An arginine on a helix, flanked by hydrophobic side chains and close to a proline-rich tail, marks the binding site on this target, a bacterial response regulator receiver domain-containing protein.

The target sequence: MSAEPPVIAIVDDEPRMRSALCRLLRVRGYAAVPFEDPALFLQTLETRKYGCVVLDLHMPEINGFDVLECVSRQAEMVPVIVITGHDQPGSAERVQRLGALVYLTKPVDEEPLLRAIEAALAPPGQTQDSQASEHPARES

The starting binder, a nanobody: QVQLQESGGGLVQAGGSLRLSCAASGSIFSKTWIGWYRQAPGKQREFVAISNSVNRRYAGSVKGRFTISRDNAKNTVYLQMNSLEPEDTAVYYCNVYLGGREYWGQGTQVTVSA

Co-folded model of the target and the binder:
Amino acid sequence: MSAEPPVIAIVDDEPRMRSALCRLLRVRGYAAVPFEDPALFLQTLETRKYGCVVLDLHMPEINGFDVLECVSRQAEMVPVIVITGHDQPGSAERVQRLGALVYLTKPVDEEPLLRAIEAALAPPGQTQDSQASEHPARES
Amino acid sequence: QVQLQESGGGLVQAGGSLRLSCAASGSIFSKTWIGWYRQAPGKQREFVAISNSVNRRYAGSVKGRFTISRDNAKNTVYLQMNSLEPEDTAVYYCNVYLGGREYWGQGTQVTVSA
Repeated sequence: MSAEPPVIAIVDDEPRMRSALCRLLRVRGYAAVPFEDPALFLQTLETRKYGCVVLDLHMPEINGFDVLECVSRQAEMVPVIVITGHDQPGSAERVQRLGALVYLTKPVDEEPLLRAIEAALAPPGQTQDSQASEHPARES
Repeated sequence: QVQLQESGGGLVQAGGSLRLSCAASGSIFSKTWIGWYRQAPGKQREFVAISNSVNRRYAGSVKGRFTISRDNAKNTVYLQMNSLEPEDTAVYYCNVYLGGREYWGQGTQVTVSA
């Protein structure tokens, strides 16, 4: 008996946003771990498992897309919820191609964020194949 | 601009099955997460299932009974609902997050009679 609550990593260099997200999630019963430095967050991926990651792309010194790519390469899939203060052309498309669960622009409404977190933390289904579609196996 | 249209709802007896479809118009990426939510009268909208091309996640209350799948060639996501119970009665909505925005379909009614 006893399962620990899933841990949500919050990677955002803005202290007010990081604190607000932690408070919101903790009030809802989640274990939230804040990271100001995405490099430190990435180091933890070798030894720690997260239920999902809330990732800010708008960080002045670290390419948030590189962080997303590192998370997406993990052998165990970790859902990523991306937030950004400044939507740039092509960012939403690139984030989705890299496999992020959602892409949200700031200011972040609570309901869409909480819905995305609920989905990310839901039990995974059985996976029969890396491809879910039945399309033909041809180069496209 | 994405438009979502659900279909396949209806009336079914407890223990029965239904298959819902969510057809998307516009451009959808194969890795985009598309989800199903439901709302019973007087209740909050609740999560049912979500999928991209590789991964699937289910609400605990439907895991083992519902299966989400997708056909990327048709831009369509399906929800196979088996072993339906009266508590599954709700309007079912599909949902996608795209371009920093959340998009919803109009919903399809599922009614499960005892």

Every structure and every effect on binding here is computed, not measured. Numbering runs sequentially along each chain, without an antibody scheme. All changes are in the binder, and each mutant is made from and compared with the best design so far, called the template.

Is I50L/R101T likely to harm binding? Yes, it is predicted to be very harmful. In the template, Ile50 of CDR2 rests on target Ala119, and Arg101 of CDR3 grazes target Tyr103. The mutant cannot be placed reliably on the target, so neither change can be singled out.

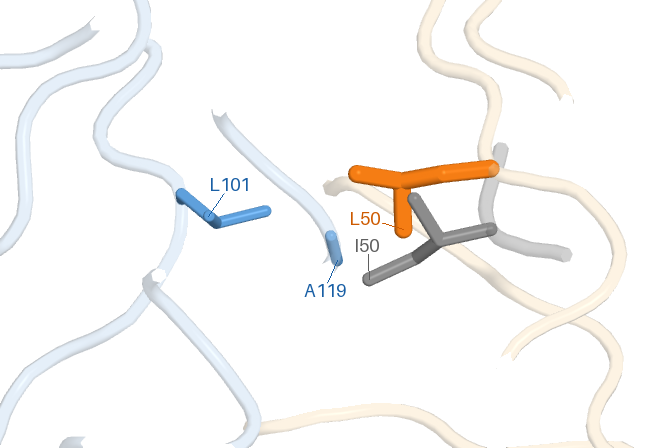
I50L beside target Leu101 and Ala119, with the old side chain gray, the new one orange and the target's residues blue. Only one of the repeated predictions is pictured each time, with dashes for its possible hydrogen bonds; the text goes by what most predictions agree on, which may be fewer bonds.

Does V54D/Y97W loosen the binder's hold? No, the predicted hold becomes firmer, and this mutant becomes the template. In CDR3, Trp97 keeps the tyrosine's packing on target Val102 and Leu104, lies against target Pro112 instead of hydrogen bonding to it, and bonds through its backbone to target Gln96. In CDR2, Val54 brushes target Thr127, while Asp54 has no stable contact. The whole binder also shifts, and its Arg57 reaches the backbone of target Met77, so the credit is hard to assign.

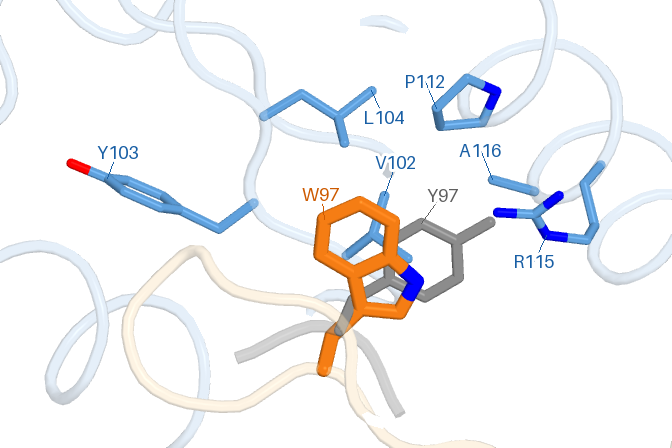
Y97W among target Val102, Leu104, Pro112 and Arg115.

Which way does R56A shift affinity? Upward, by prediction, and the change is carried forward. Arg56 in CDR2 only skims target Pro124, whereas Ala56 makes a backbone-to-backbone hydrogen bond with target Gly125. Binder Tyr58 gains a bond to the backbone of target Gln126 and binder Ile50 reaches target Leu101, though the bond to target Met77 goes. A small side chain probably lets the target's tail settle against CDR2.

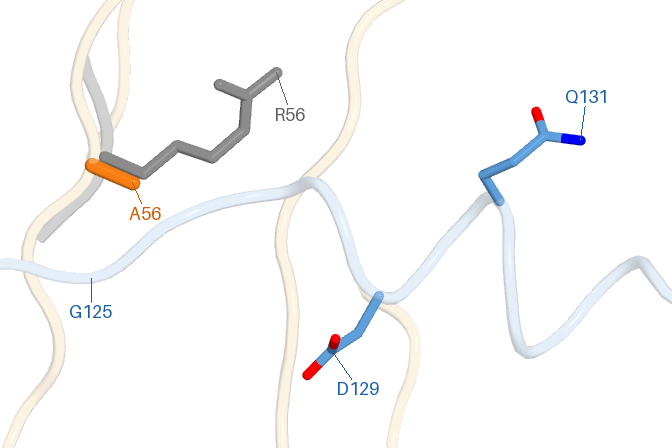
R56A with target Gly125, Asp129 and Gln131.

Does the I50V/G99R mutant bind more tightly than the template? No, it is expected to bind less tightly. Valine, a carbon shorter than isoleucine, keeps target Leu101 but loses target Ala119. In CDR3, Gly99 grazes target Ala92, and arginine adds only a glancing touch on target Gln96. Lost hydrophobic packing is a plausible cause, although the arginine may contribute.

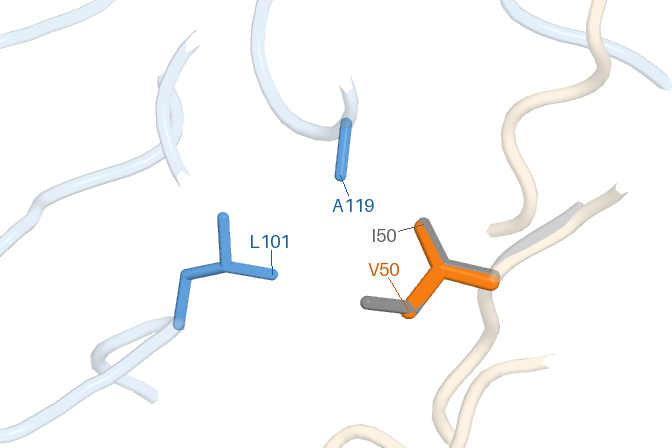
I50V beside target Leu101 and Ala119.

Is T32N/A56V likely to hurt binding? Yes, the predicted loss is large. Asn32 in CDR1 turns a faint contact with target Gln96 into a hydrogen bond, and Val56 keeps its backbone bond while packing along target Gly125 to Thr127. However, binder Lys31 leaves target Gly99 and binder Ile50 leaves target Leu101. The new contacts may come at the expense of the wider fit.

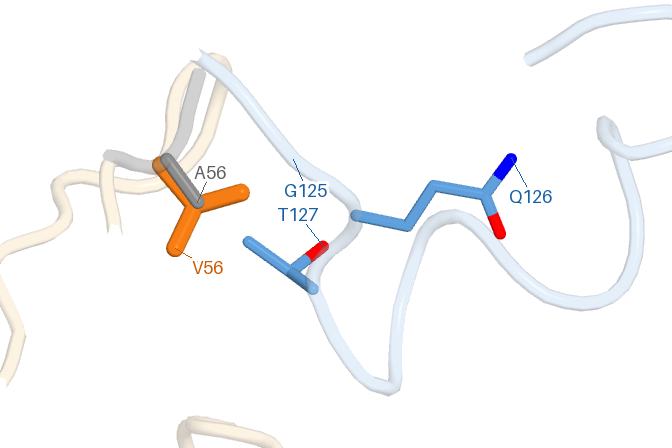
A56V with target Gly125, Gln126 and Thr127.

Does Y58V/L98N weaken the hold on the target? No, the modelled hold is about the same, and the template stays. Val58 in CDR2 retains the backbone pairing with target Pro123 and packing on target Gly125, but drops the bond to target Gln126. Asn98 in CDR3 hydrogen bonds to target Gln96, which leucine hardly reaches. Gains may offset losses, since binder Ile50 also loses its packing and binder Arg57 its bond to target Ala120.

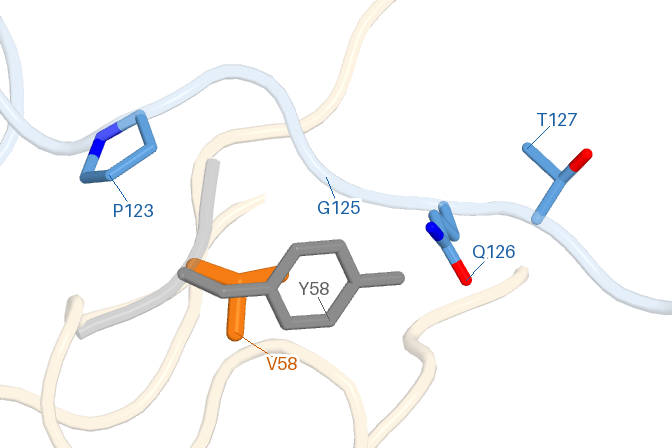
Y58V with target Pro123, Gly125 and Gln126.

In which direction does A56S/G100T move affinity? In neither, as computed, so the mutant is set aside. Ser56 preserves alanine's backbone bond to target Gly125. In CDR3, Thr100 packs against target Asp87, Tyr103 and Thr105, where glycine offers almost nothing. That gain may be cancelled as binder Ile50 parts from target Leu101 and binder Tyr58 loses its bond to target Gln126.

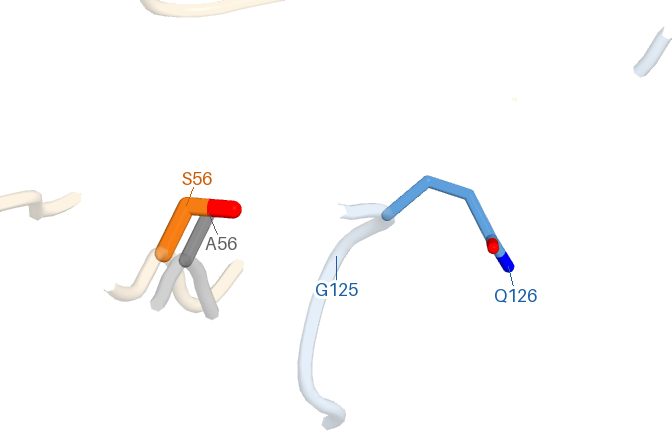
A56S beside target Gly125 and Gln126.

Does N55L make binding tighter? No, predicted binding is weaker. Both side chains at this CDR2 position lie against target Met77. With leucine, binder Trp33 loses its own contact with that methionine, although binder Arg57 gains some packing. Leucine seems a natural partner for methionine, but may disturb how the tryptophan meets it.

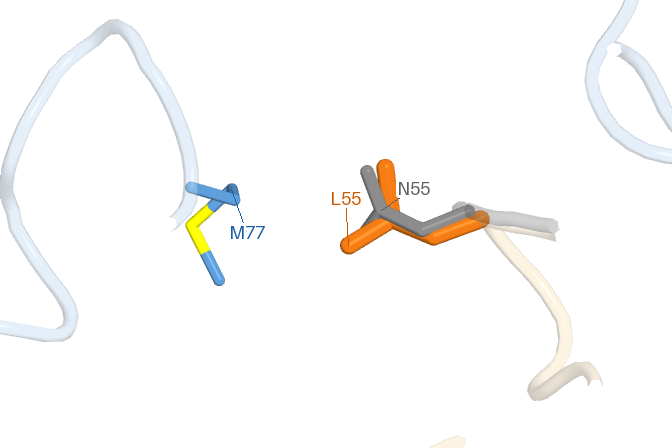
N55L beside target Met77.

Is R57A/G99S likely to be harmful? Yes, computed binding falls sharply. Arg57 in CDR2 lies on target Pro79 and Ala122 and hydrogen bonds to the target backbone at Ala120 and Ala122. Alanine keeps only the packing on target Ala122. Ser99, like glycine, scarcely meets the target, so the missing arginine is the likelier cause.

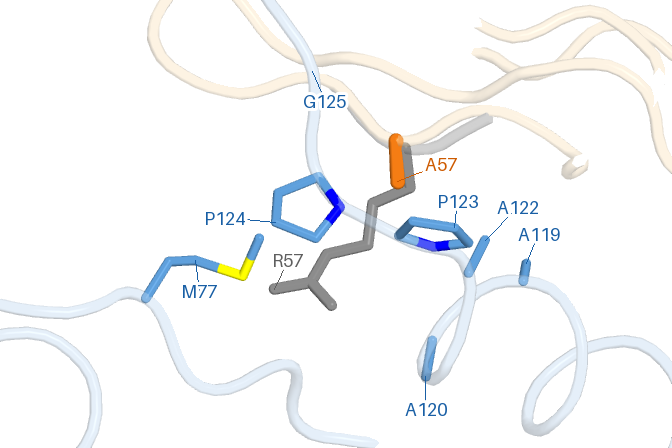
R57A with target Ala120, Ala122 and Pro124.

Does I50W/A56S reduce the binder's grip? Yes, the predicted grip is far weaker. Trp50 adds target Val102 to isoleucine's contacts, and Ser56 adds a bond to the backbone of target Gln126. Meanwhile binder Tyr58 loses its bond there, and binder Lys31 leaves target Gly99. Since Ser56 is tolerated alongside Thr100, suspicion falls on the bulky tryptophan, which may prop the surfaces apart.

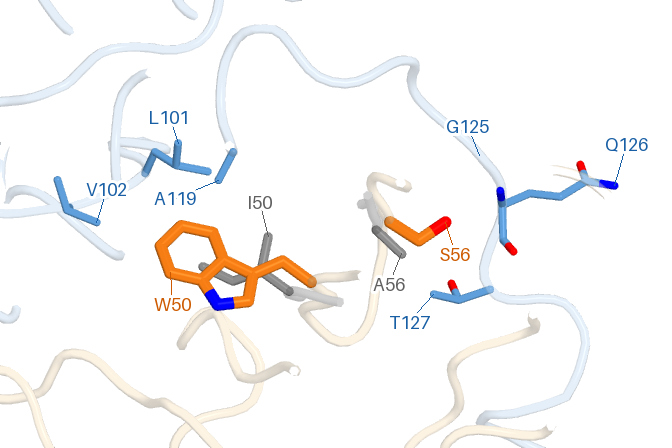
I50W and A56S with target Leu101, Val102, Ala119, Gly125 and Gln126.

Where does Y58G/G99L take affinity? Predicted affinity stays about level, and the template stands. Gly58 loses the tyrosine's contacts with target Gly125 and Gln126 but still pairs with the backbone of target Pro123, a bond that needs no side chain. Leu99, unlike glycine, packs against target Ala92 and Glu93 and bonds through its backbone to target Gln96. This may compensate for the missing ring and for lost contacts with target Leu101 and Ala120.

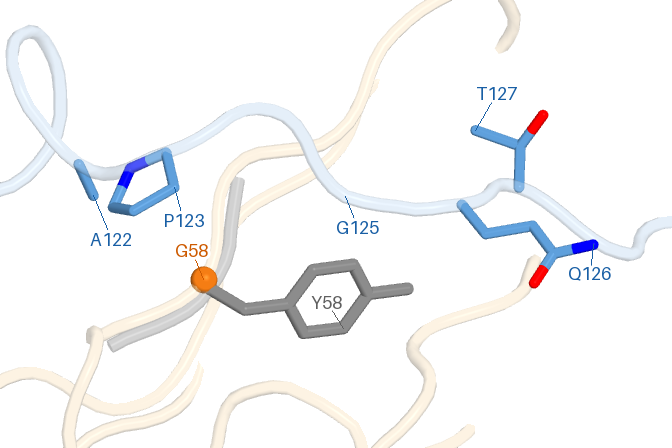
Y58G with target Pro123, Gly125 and Gln126.

Is the R57Y mutant a tighter binder than the template? No, it is modelled as much weaker. Tyrosine still covers target Pro79 and Ala122, and adds target Pro124, but makes neither of arginine's hydrogen bonds. This single change suggests that packing is not enough here, and that the target's backbone carbonyls need arginine's hydrogen bond donors.

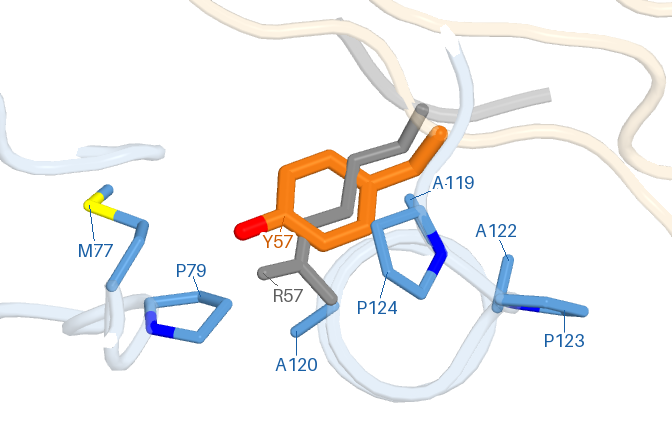
R57Y among target Pro79, Ala120, Ala122 and Pro124.

Is F29M likely to damage binding? No, it is predicted to be neutral, and the template is unchanged. Phe29 in CDR1 spans Glu93, Gln96 and Arg97 on a target helix, while methionine keeps only target Gln96. The ring's broader coverage appears dispensable.

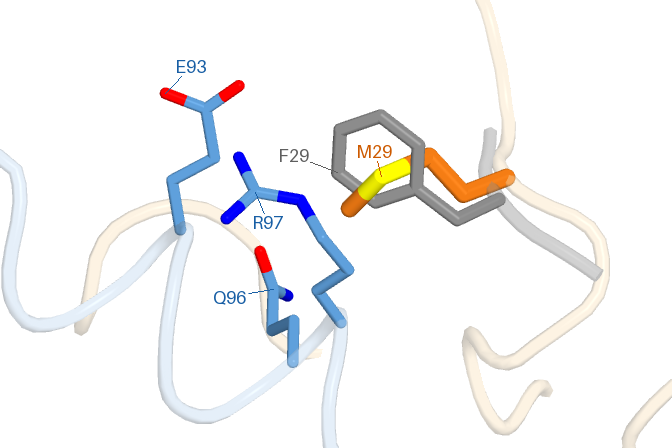
F29M beside target Glu93, Gln96 and Arg97.

Does F29M/G100T loosen the hold? No, the computed hold is firmer, and both changes enter the template. Met29 gives up target Glu93 but keeps target Gln96 and Arg97. Thr100 replaces glycine's faint contacts with packing on target Asp87, Tyr103 and Thr105. As F29M alone is neutral, threonine seems to supply the gain, though it depends on context, because A56S/G100T brings none.

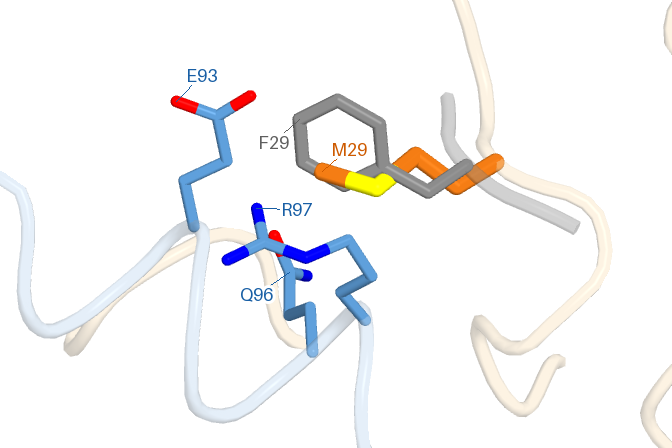
F29M with target Glu93, Gln96 and Arg97.

Which way does G99L/T100Y push affinity? Downward, according to the prediction. Leu99 packs against target Ala92 and Glu93, where glycine makes at most light contact. Tyr100 keeps target Asp87 and Tyr103 but trades target Thr105 for Ala92, and binder Arg57 slips off target Pro124. Leu99 is tolerated in an earlier mutant, so the tyrosine, or two enlarged neighbours together, may fit poorly.

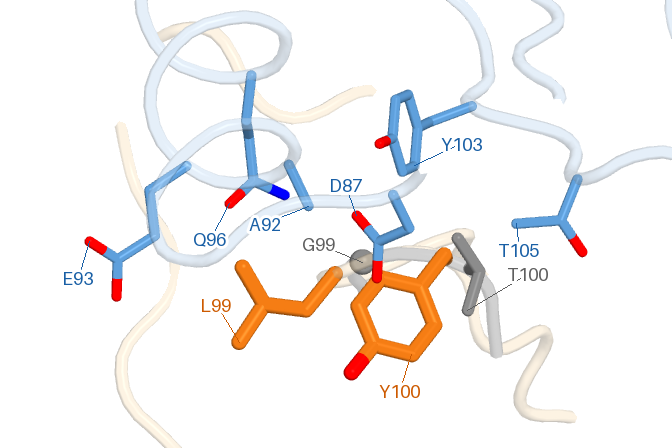
G99L and T100Y with target Asp87, Ala92, Glu93, Tyr103 and Thr105.

Does the W97Y mutant bind more tightly than the template? No, it is expected to bind about as tightly, and Trp97 stays. Tyrosine keeps the contacts with target Gln96, Val102 and Leu104, and exchanges packing on target Pro112 for a hydrogen bond to target Arg115. Either ring seems to serve, so the earlier gain from V54D/Y97W cannot simply be credited to tryptophan.

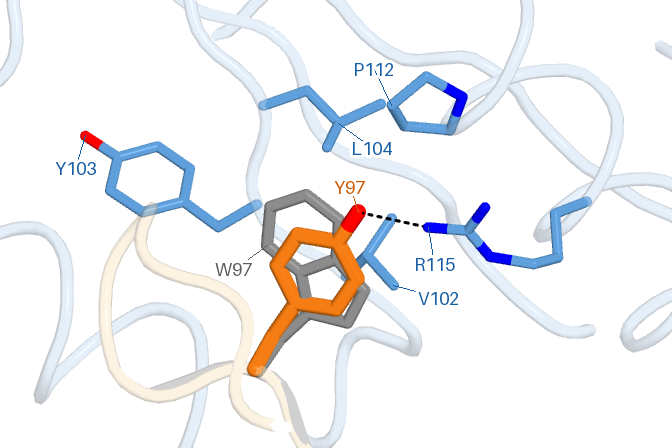
W97Y among target Val102, Leu104, Pro112 and Arg115.

The best design overall is F29M/V54D/R56A/Y97W/G100T, which has a confidently modelled interface and is predicted to bind far better than the starting nanobody.

Its sequence: QVQLQESGGGLVQAGGSLRLSCAASGSIMSKTWIGWYRQAPGKQREFVAISNSDNARYAGSVKGRFTISRDNAKNTVYLQMNSLEPEDTAVYYCNVWLGTREYWGQGTQVTVSA

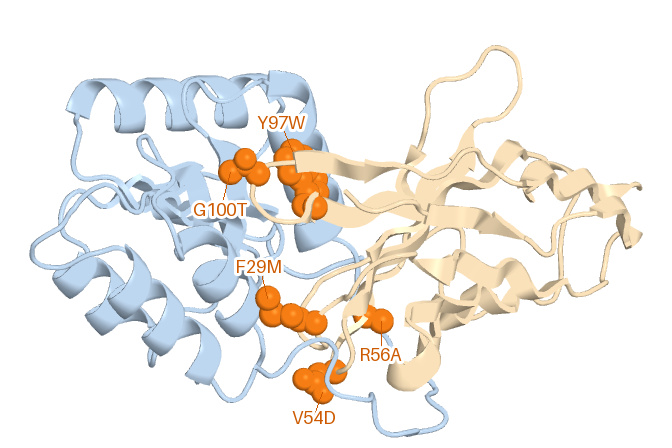
The whole final complex, with the target pale blue, the binder pale orange and the side chains that differ from the start as orange spheres.

What does this target want from a binder? The predictions favor a CDR2 that pairs with the backbone of the target's tail, with Arg57 donating hydrogen bonds to target Ala120 and Ala122. Around that arginine they favor a small residue at binder position 56, asparagine over leucine at 55, and isoleucine at 50 to span target Leu101 and Ala119. Binder position 58 pairs through its backbone and appears more forgiving.

In CDR3, they favor an aromatic residue at 97 over target Val102 and Leu104, and threonine at 100 against target Tyr103 and Thr105, at least with Met29 in CDR1. Binder Trp33, Tyr37 and Phe47 supply further packing, and binder Glu102 forms a salt bridge with target Arg115, though no mutant tests these positions. The predictions argue against replacing binder Arg57, reshaping binder Ile50, or adding bulk at binder positions 56 and 100, with the caution that most of this evidence comes from paired changes. Extra contacts at one position are a poor guide when established ones disappear elsewhere.